Engineer: What surface does the binder cover? The target is a phage-associated Cro-like protein from Lactobacillales.

Target sequence: MPNGTRISLRAARINANMTQDEAAKELSKYFGMKISRQRVMKYEENPQQTPPGFGQGFSTIYSIPIEVINFGREST

Starting minibinder, 89 residues: SPAAGLTMEELASFDFAKVSKEESKRIILESARNIVREARKKGAEEGGEAGAEKGARKAKDEVIDVAMSAPNLSMEEKMEMMKKIEALQ

Folding the sequences together gives this model.
Amino acid sequence: MPNGTRISLRAARINANMTQDEAAKELSKYFGMKISRQRVMKYEENPQQTPPGFGQGFSTIYSIPIEVINFGREST
Amino acid sequence: SPAAGLTMEELASFDFAKVSKEESKRIILESARNIVREARKKGAEEGGEAGAEKGARKAKDEVIDVAMSAPNLSMEEKMEMMKKIEALQ
């Protein structure tokens, strides 16, 4: 089982008190290019498809260690 | 120019751990150029200029996911690749 301290990508955003639009804006600042809300939504709906590069972006904008976010890669 | 790159299906399943970082960059960019161009062309045939832009956007999003997953590229190199893919016509 994943450890009980890990939270979903969506929960990480909600805990950071951001909408999907706000998360996209913060990712855009982090990457220096436009990141759409649709991309945030895609990864929240399919977390195991989150590329590691974007995973690091989420960790940074939500101010939590990347290992706290459950991307679902260790379970089906 | 004629593409030497991979199709989107081939690119998505390609094992980048078996090639150098420079080969990974070359494969991704050459494939992206062809994939985006073909998606724009098909989109235009289906819905004109708006269709072309929609097709290109979808193709760019798919190739960016591949670039941001490449295990032998640093974060800086991944960000550089993402910007290059975004700029494709």

Analyst: It covers a largely nonpolar patch formed by the target's Tyr30, Phe31, Met33, Pro51, Gly53 and Phe54, along with a polar area comprising Arg39, Lys42 and Tyr43. The structures and binding changes all come from computational modelling, with nothing measured.

On the binder's third helix, Asp61 and Asp65 face the positive charges, while Ile64 and Met68 meet the nonpolar patch. Its fourth helix adds Met75, Met79, Met82 and Glu86. Each trial mutates the incumbent, the best design so far, and is compared with it.

Engineer: What does p.Asp65Thr/p.Lys83Glu do?

Analyst: It is expected to hurt badly, leaving no reliable bound structure. Binder Asp65 forms salt bridges with target Arg39 and Lys42 and a hydrogen bond with Tyr43, whereas binder Lys83, on the fourth helix, only grazes the target. Threonine's lack of charge is a plausible cause, though the mutations are not separated.

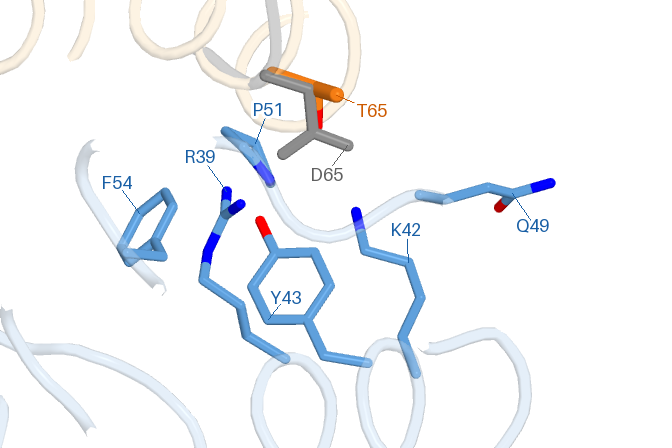
p.Asp65Thr on the incumbent's pose, with the old side chain gray, the new one orange, and target residues including Arg39, Lys42 and Tyr43 blue. Only one of the repeated predictions is pictured each time, with dashes for its possible hydrogen bonds; the description keeps to bonds found in a majority of the models.

Engineer: And p.Ser69Val, on the third helix?

Analyst: Predicted binding is greatly reduced. The serine just brushes target Pro51 and Pro52, and the valine variant cannot be placed with confidence. There may be too little room beside those rings for a branched side chain.

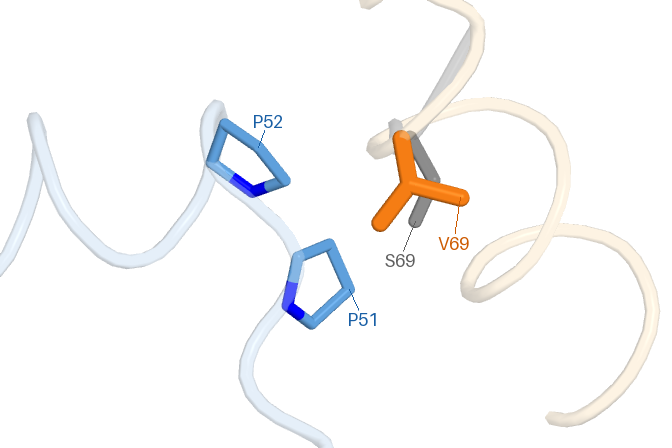
p.Ser69Val on the incumbent's pose, beside target Pro51 and Pro52.

Engineer: How does p.Asp61Ile/p.Met68Gln fare?

Analyst: It is predicted to be very damaging, with no dependable pose. Binder Asp61 pairs with target Arg39. Binder Met68 nestles against target Phe31, Pro51, Gly53 and Phe54, and its backbone hydrogen-bonds to that of Gly53. Removing the charge and putting a polar amide among nonpolar rings could both contribute.

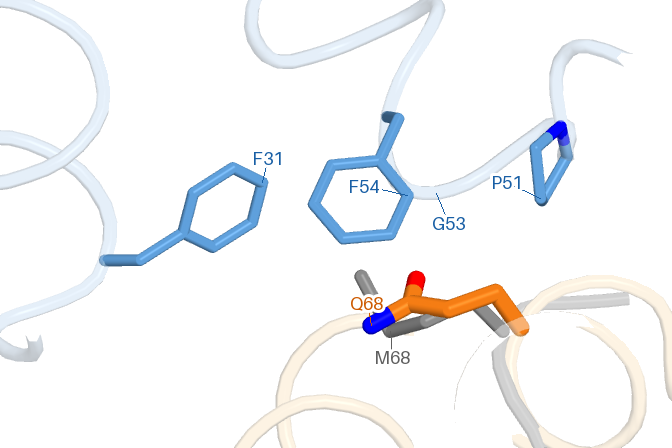
p.Met68Gln on the incumbent's pose, among target Phe31, Pro51, Gly53 and Phe54.

Engineer: What about p.Asp61Glu/p.Glu86Asp?

Analyst: The predicted effect is negative, and the binder's placement becomes uncertain. Both charges are preserved, so reach may matter: a longer side chain at 61 could misalign the salt bridge to target Arg39, and a shorter one at 86 could lose its contact with target Met33.

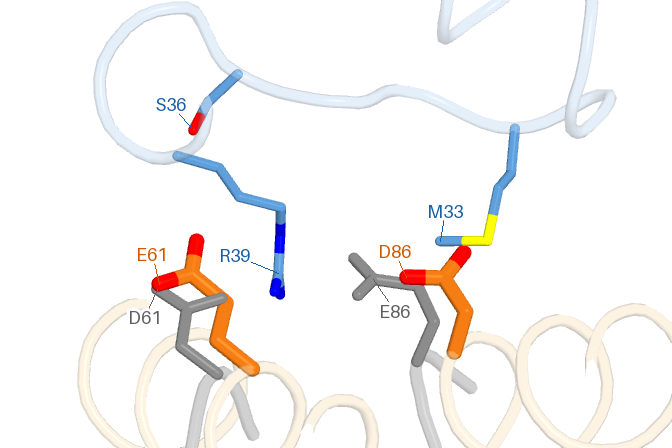
p.Asp61Glu/p.Glu86Asp with target Met33, Ser36 and Arg39.

Engineer: And p.Asp61Gln alone?

Analyst: It is expected to hurt, and no clear pose emerges. Glutamine can form hydrogen bonds but cannot replace the salt bridge to target Arg39, which suggests that the short, charged aspartate suits this spot.

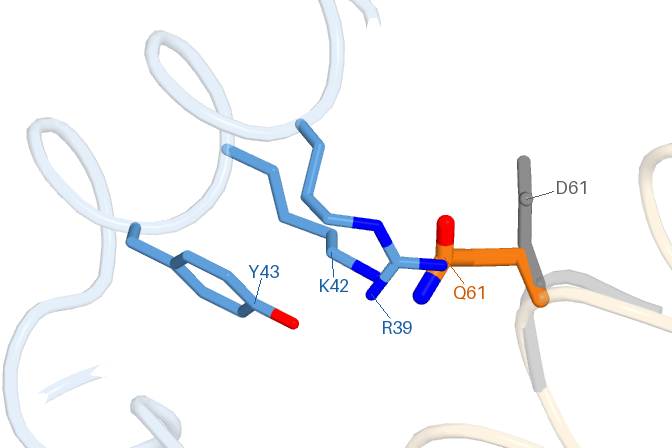
p.Asp61Gln on the incumbent's pose, near target Arg39, Lys42 and Tyr43.

Engineer: What comes of p.Arg26Glu/p.Val63Ala?

Analyst: Predicted binding is improved, and this becomes the incumbent. Binder positions 26 and 63, on the second and third helices, have no lasting contact with the target before or after, so contacts do not explain the gain. An effect on the binder's overall charge or internal packing is conceivable, but neither mutation can be credited alone.

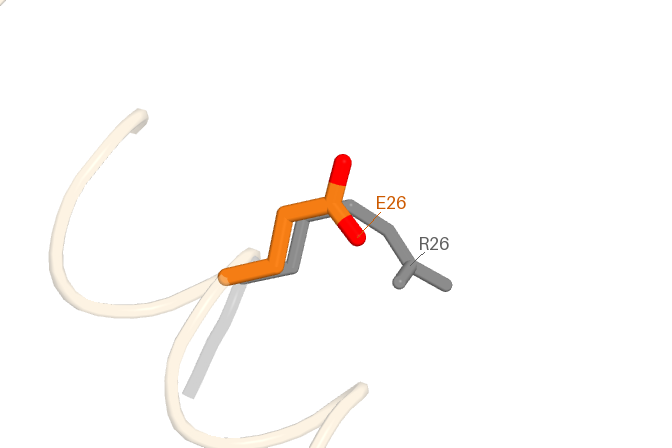
p.Arg26Glu, with no target residue close enough to draw.

Engineer: From there, what does p.Asp65Glu/p.Ser69Met do?

Analyst: The predicted effect is strongly negative, with no trustworthy pose. Glutamate keeps the charge, but its extra carbon may disturb the arrangement with target Arg39, Lys42 and Tyr43. Methionine may also crowd the target prolines that serine only skims.

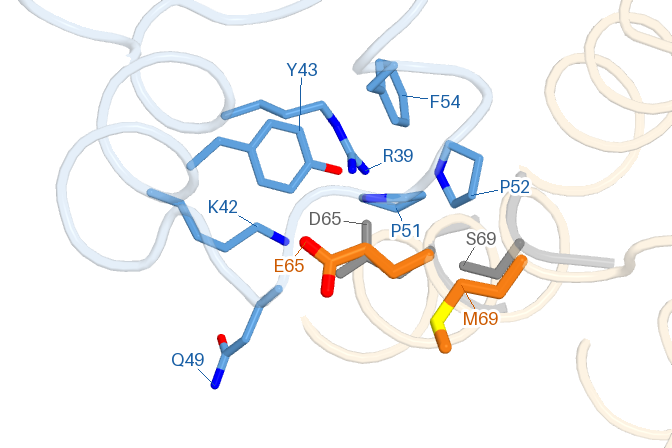
p.Asp65Glu/p.Ser69Met on the incumbent's pose, with target Arg39, Lys42, Tyr43, Pro51 and Pro52.

Engineer: How about p.Ile64Val/p.Asp65Arg?

Analyst: It is predicted to be highly damaging, and the complex is left ill defined. Valine shortens a side chain that rests on target Phe54. Arginine reverses the charge facing target Arg39 and Lys42, probably turning attraction into repulsion.

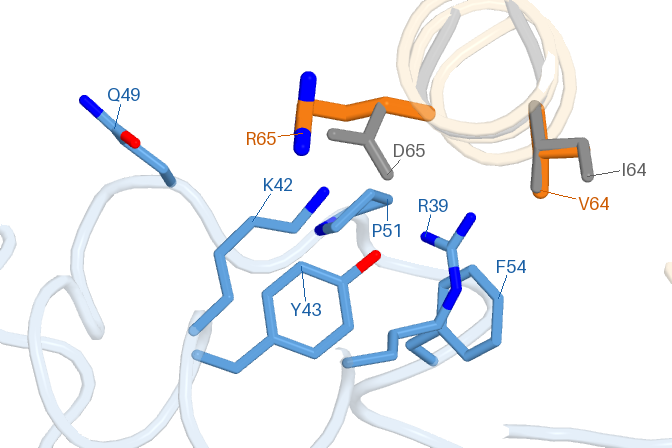
p.Ile64Val/p.Asp65Arg on the incumbent's pose, with target Arg39, Lys42, Tyr43 and Phe54.

Engineer: What happens in the p.Ile64Tyr trial?

Analyst: Predicted binding falls sharply. Isoleucine fits against target Phe54, while the tyrosine variant has no reliable placement. Aromatic rings can pair well, but this larger, hydroxyl-bearing one may not fit the space.

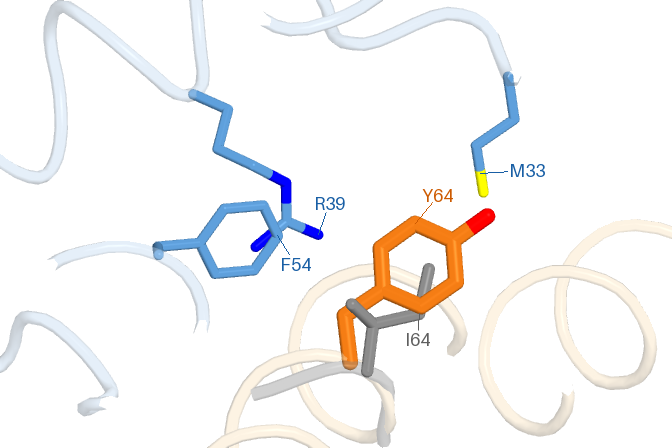
p.Ile64Tyr on the incumbent's pose, near target Met33, Arg39 and Phe54.

Engineer: And p.Asp61Trp/p.Met75Ile?

Analyst: It is expected to hurt a great deal, and the pose is uncertain. Tryptophan puts a bulky neutral ring in place of the acid paired with target Arg39. Binder Met75 lies against target Tyr30, Phe31, Gly53 and Gln56, a surface that the stiffer, branched isoleucine may follow less well.

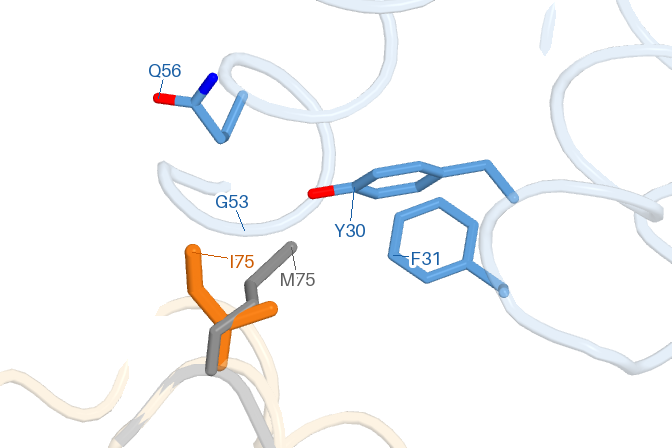
p.Met75Ile on the incumbent's pose, with target Tyr30, Phe31, Gly53 and Gln56.

Engineer: What about p.Phe14Tyr/p.Lys21Ser?

Analyst: It is predicted to be advantageous, and both mutations are carried forward. The binder gains a hydroxyl at loop position 14 and loses a positive charge at 21, on the second helix. Neither site steadily touches the target in either design, so the contacts offer no explanation.

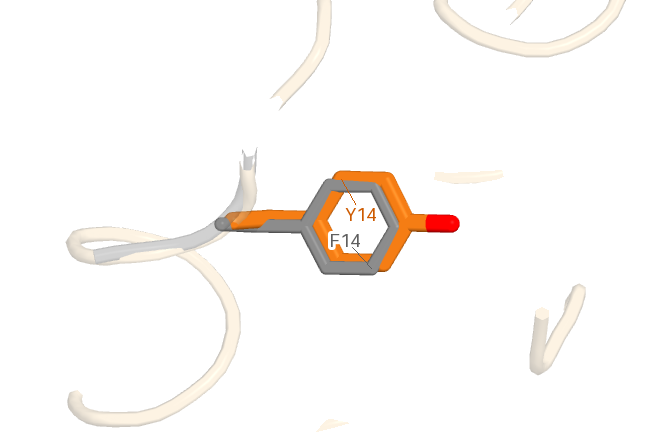
p.Phe14Tyr, with no target residue near enough to show.

Engineer: How does p.Asp65Met/p.Met75Ala compare with that incumbent?

Analyst: Predicted binding is much reduced, without a credible pose. Methionine cannot reproduce aspartate's polar bonds to target Arg39, Lys42 and Tyr43. Alanine removes most of a side chain that meets target Phe31, Gly53 and Gln56. Either loss could matter.

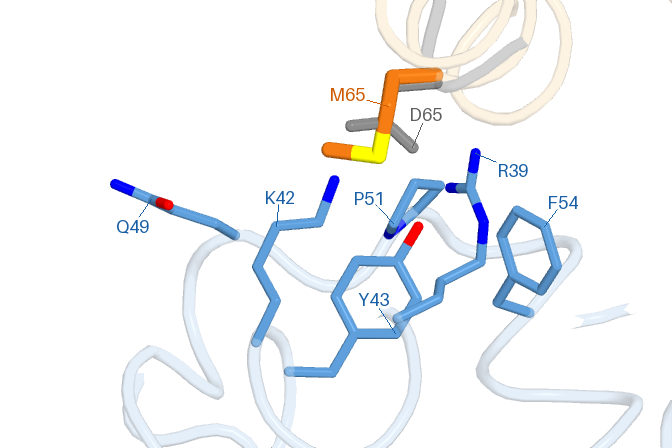
p.Asp65Met on the incumbent's pose, facing target Arg39, Lys42 and Tyr43.

Engineer: And p.Met68Arg/p.Lys83Gln?

Analyst: The predicted effect is large and negative, and the binder has no settled position. Arginine would bring a charge between target Phe31, Pro51 and Phe54, where shedding its water is probably costly. Binder Lys83 touches target Gly32 in this incumbent, so its replacement may contribute too.

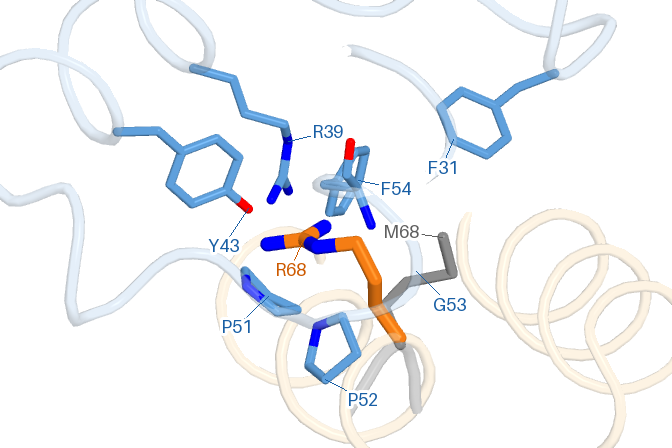
p.Met68Arg on the incumbent's pose, among target Phe31, Pro51, Gly53 and Phe54.

Engineer: What does p.Met79Ile do, on the fourth helix?

Analyst: It is expected to help, and it joins the incumbent. Both side chains sit against target Phe31, but isoleucine is less flexible and may give up less freedom on binding. Other contacts shift as well: binder Ile64 now reaches target Arg39, binder Met75 leaves target Phe31, and binder Lys83 leaves target Gly32. The gain could therefore reflect a wider resettling of the interface.

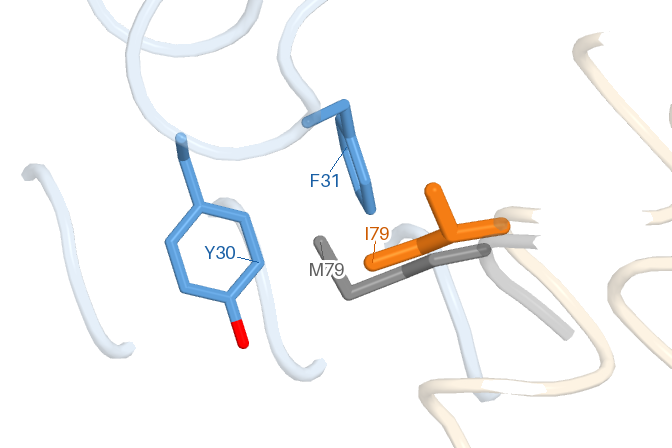
p.Met79Ile beside target Tyr30 and Phe31.

Engineer: And p.Met68Leu?

Analyst: It is predicted to be severely damaging, with no convincing pose. Leucine is also nonpolar, so that property alone seems insufficient. Methionine's slender, unbranched chain may slip among target Phe31, Pro51, Gly53 and Phe54 in a way that a forked one cannot.

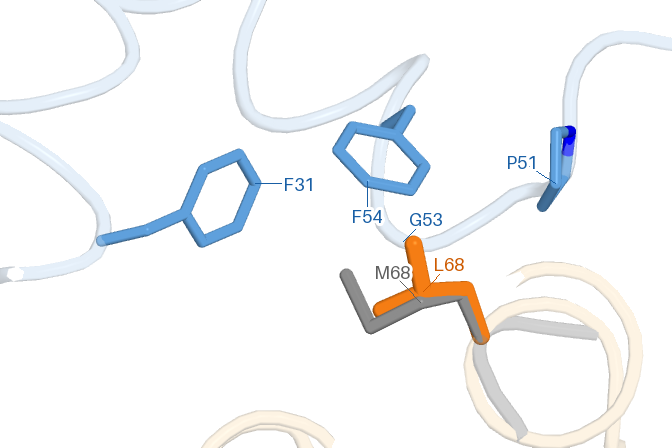
p.Met68Leu on the incumbent's pose, with target Phe31, Pro51, Gly53 and Phe54.

Engineer: How does the p.Ile64Val/p.Met82Gly trial turn out?

Analyst: Predicted binding is greatly reduced. Binder Met82 covers target Phe31, Met33, Ile35 and Phe54, whereas glycine scarcely reaches Met33. Valine at 64 keeps target Phe54 but loses Arg39. New contacts, binder Met75 with target Tyr30 and binder Lys83 with target Gly32, apparently do not compensate. Lost nonpolar packing is a likely cause, and glycine may also loosen the helix.

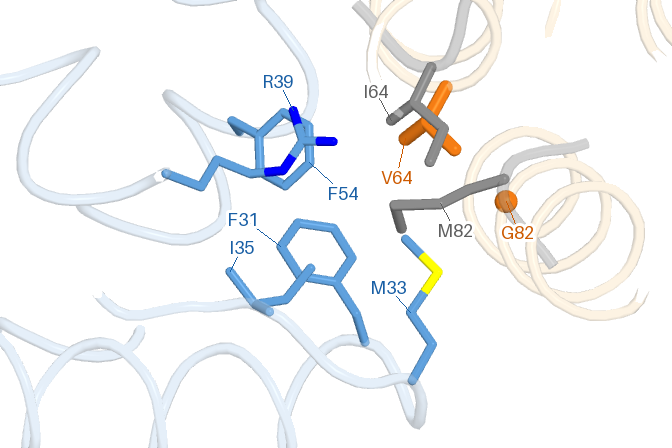
p.Ile64Val/p.Met82Gly with target Phe31, Met33, Ile35, Arg39 and Phe54.

Engineer: What about p.Ser69Lys?

Analyst: It is expected to hurt badly. Serine's light touch on target Pro51 and Pro52 gives way to an unresolved pose. Valine, methionine and lysine differ in chemistry but are all larger than serine, which points to limited space.

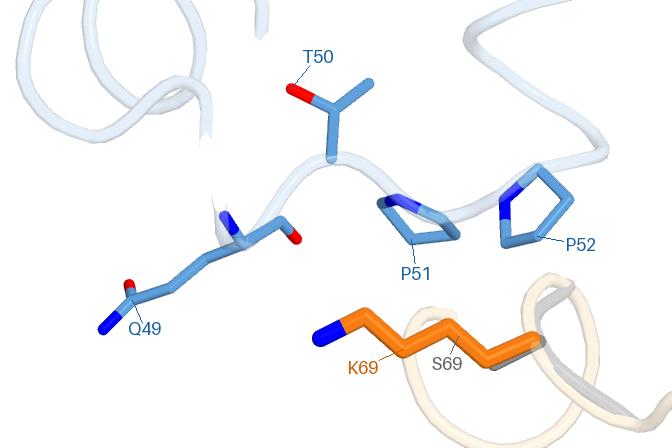
p.Ser69Lys on the incumbent's pose, near target Gln49, Thr50, Pro51 and Pro52.

Engineer: And p.Met75Ala/p.Lys83Gln?

Analyst: The predicted effect is strongly negative, with no dependable placement. In the incumbent, binder Met75 rests on target Gly53 and Gln56, and binder Lys83 on target Met33. Alanine probably falls short, and glutamine offers less hydrocarbon than lysine, but their separate shares are unknown.

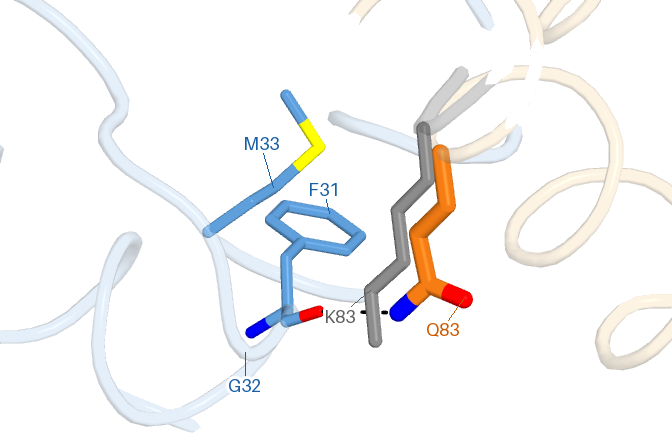
p.Lys83Gln with target Phe31, Gly32 and Met33.

Engineer: Which design is best overall?

Analyst: The one carrying p.Phe14Tyr/p.Lys21Ser/p.Arg26Glu/p.Val63Ala/p.Met79Ile. Its predicted binding is greatly improved over the start, and its interface is modelled with confidence.

Final sequence: SPAAGLTMEELASYDFAKVSSEESKEIILESARNIVREARKKGAEEGGEAGAEKGARKAKDEAIDVAMSAPNLSMEEKIEMMKKIEALQ

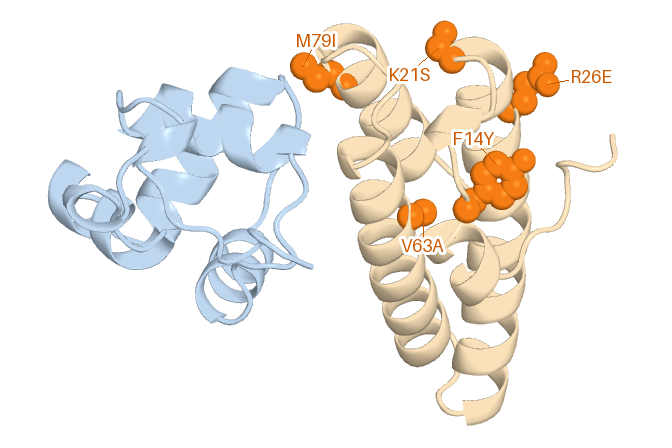
The final complex, with the target pale blue, the binder pale orange and the side chains that differ from the start as orange spheres.

Engineer: So what does this target want from a binder?

Analyst: The predictions favor short acidic side chains at the polar area: binder Asp61 facing target Arg39, and binder Asp65 facing target Arg39, Lys42 and Tyr43. Over target Phe31 and Phe54, they favor a nonpolar face with isoleucine at binder positions 64 and 79 and methionine at 68 and 82. Binder Met75, Lys83 and Glu86 complete the contact surface, although these, like Asp65 and Met82, are only ever changed alongside another residue.

They argue against removing those aspartates, enlarging binder Ser69, placing a bulky ring at 64, or trimming 75 and 82 to very small residues. At binder position 68, even leucine is disfavored. Predicted gains come from keeping that face largely intact, adjusting the shape at 79, and varying positions that do not touch the target.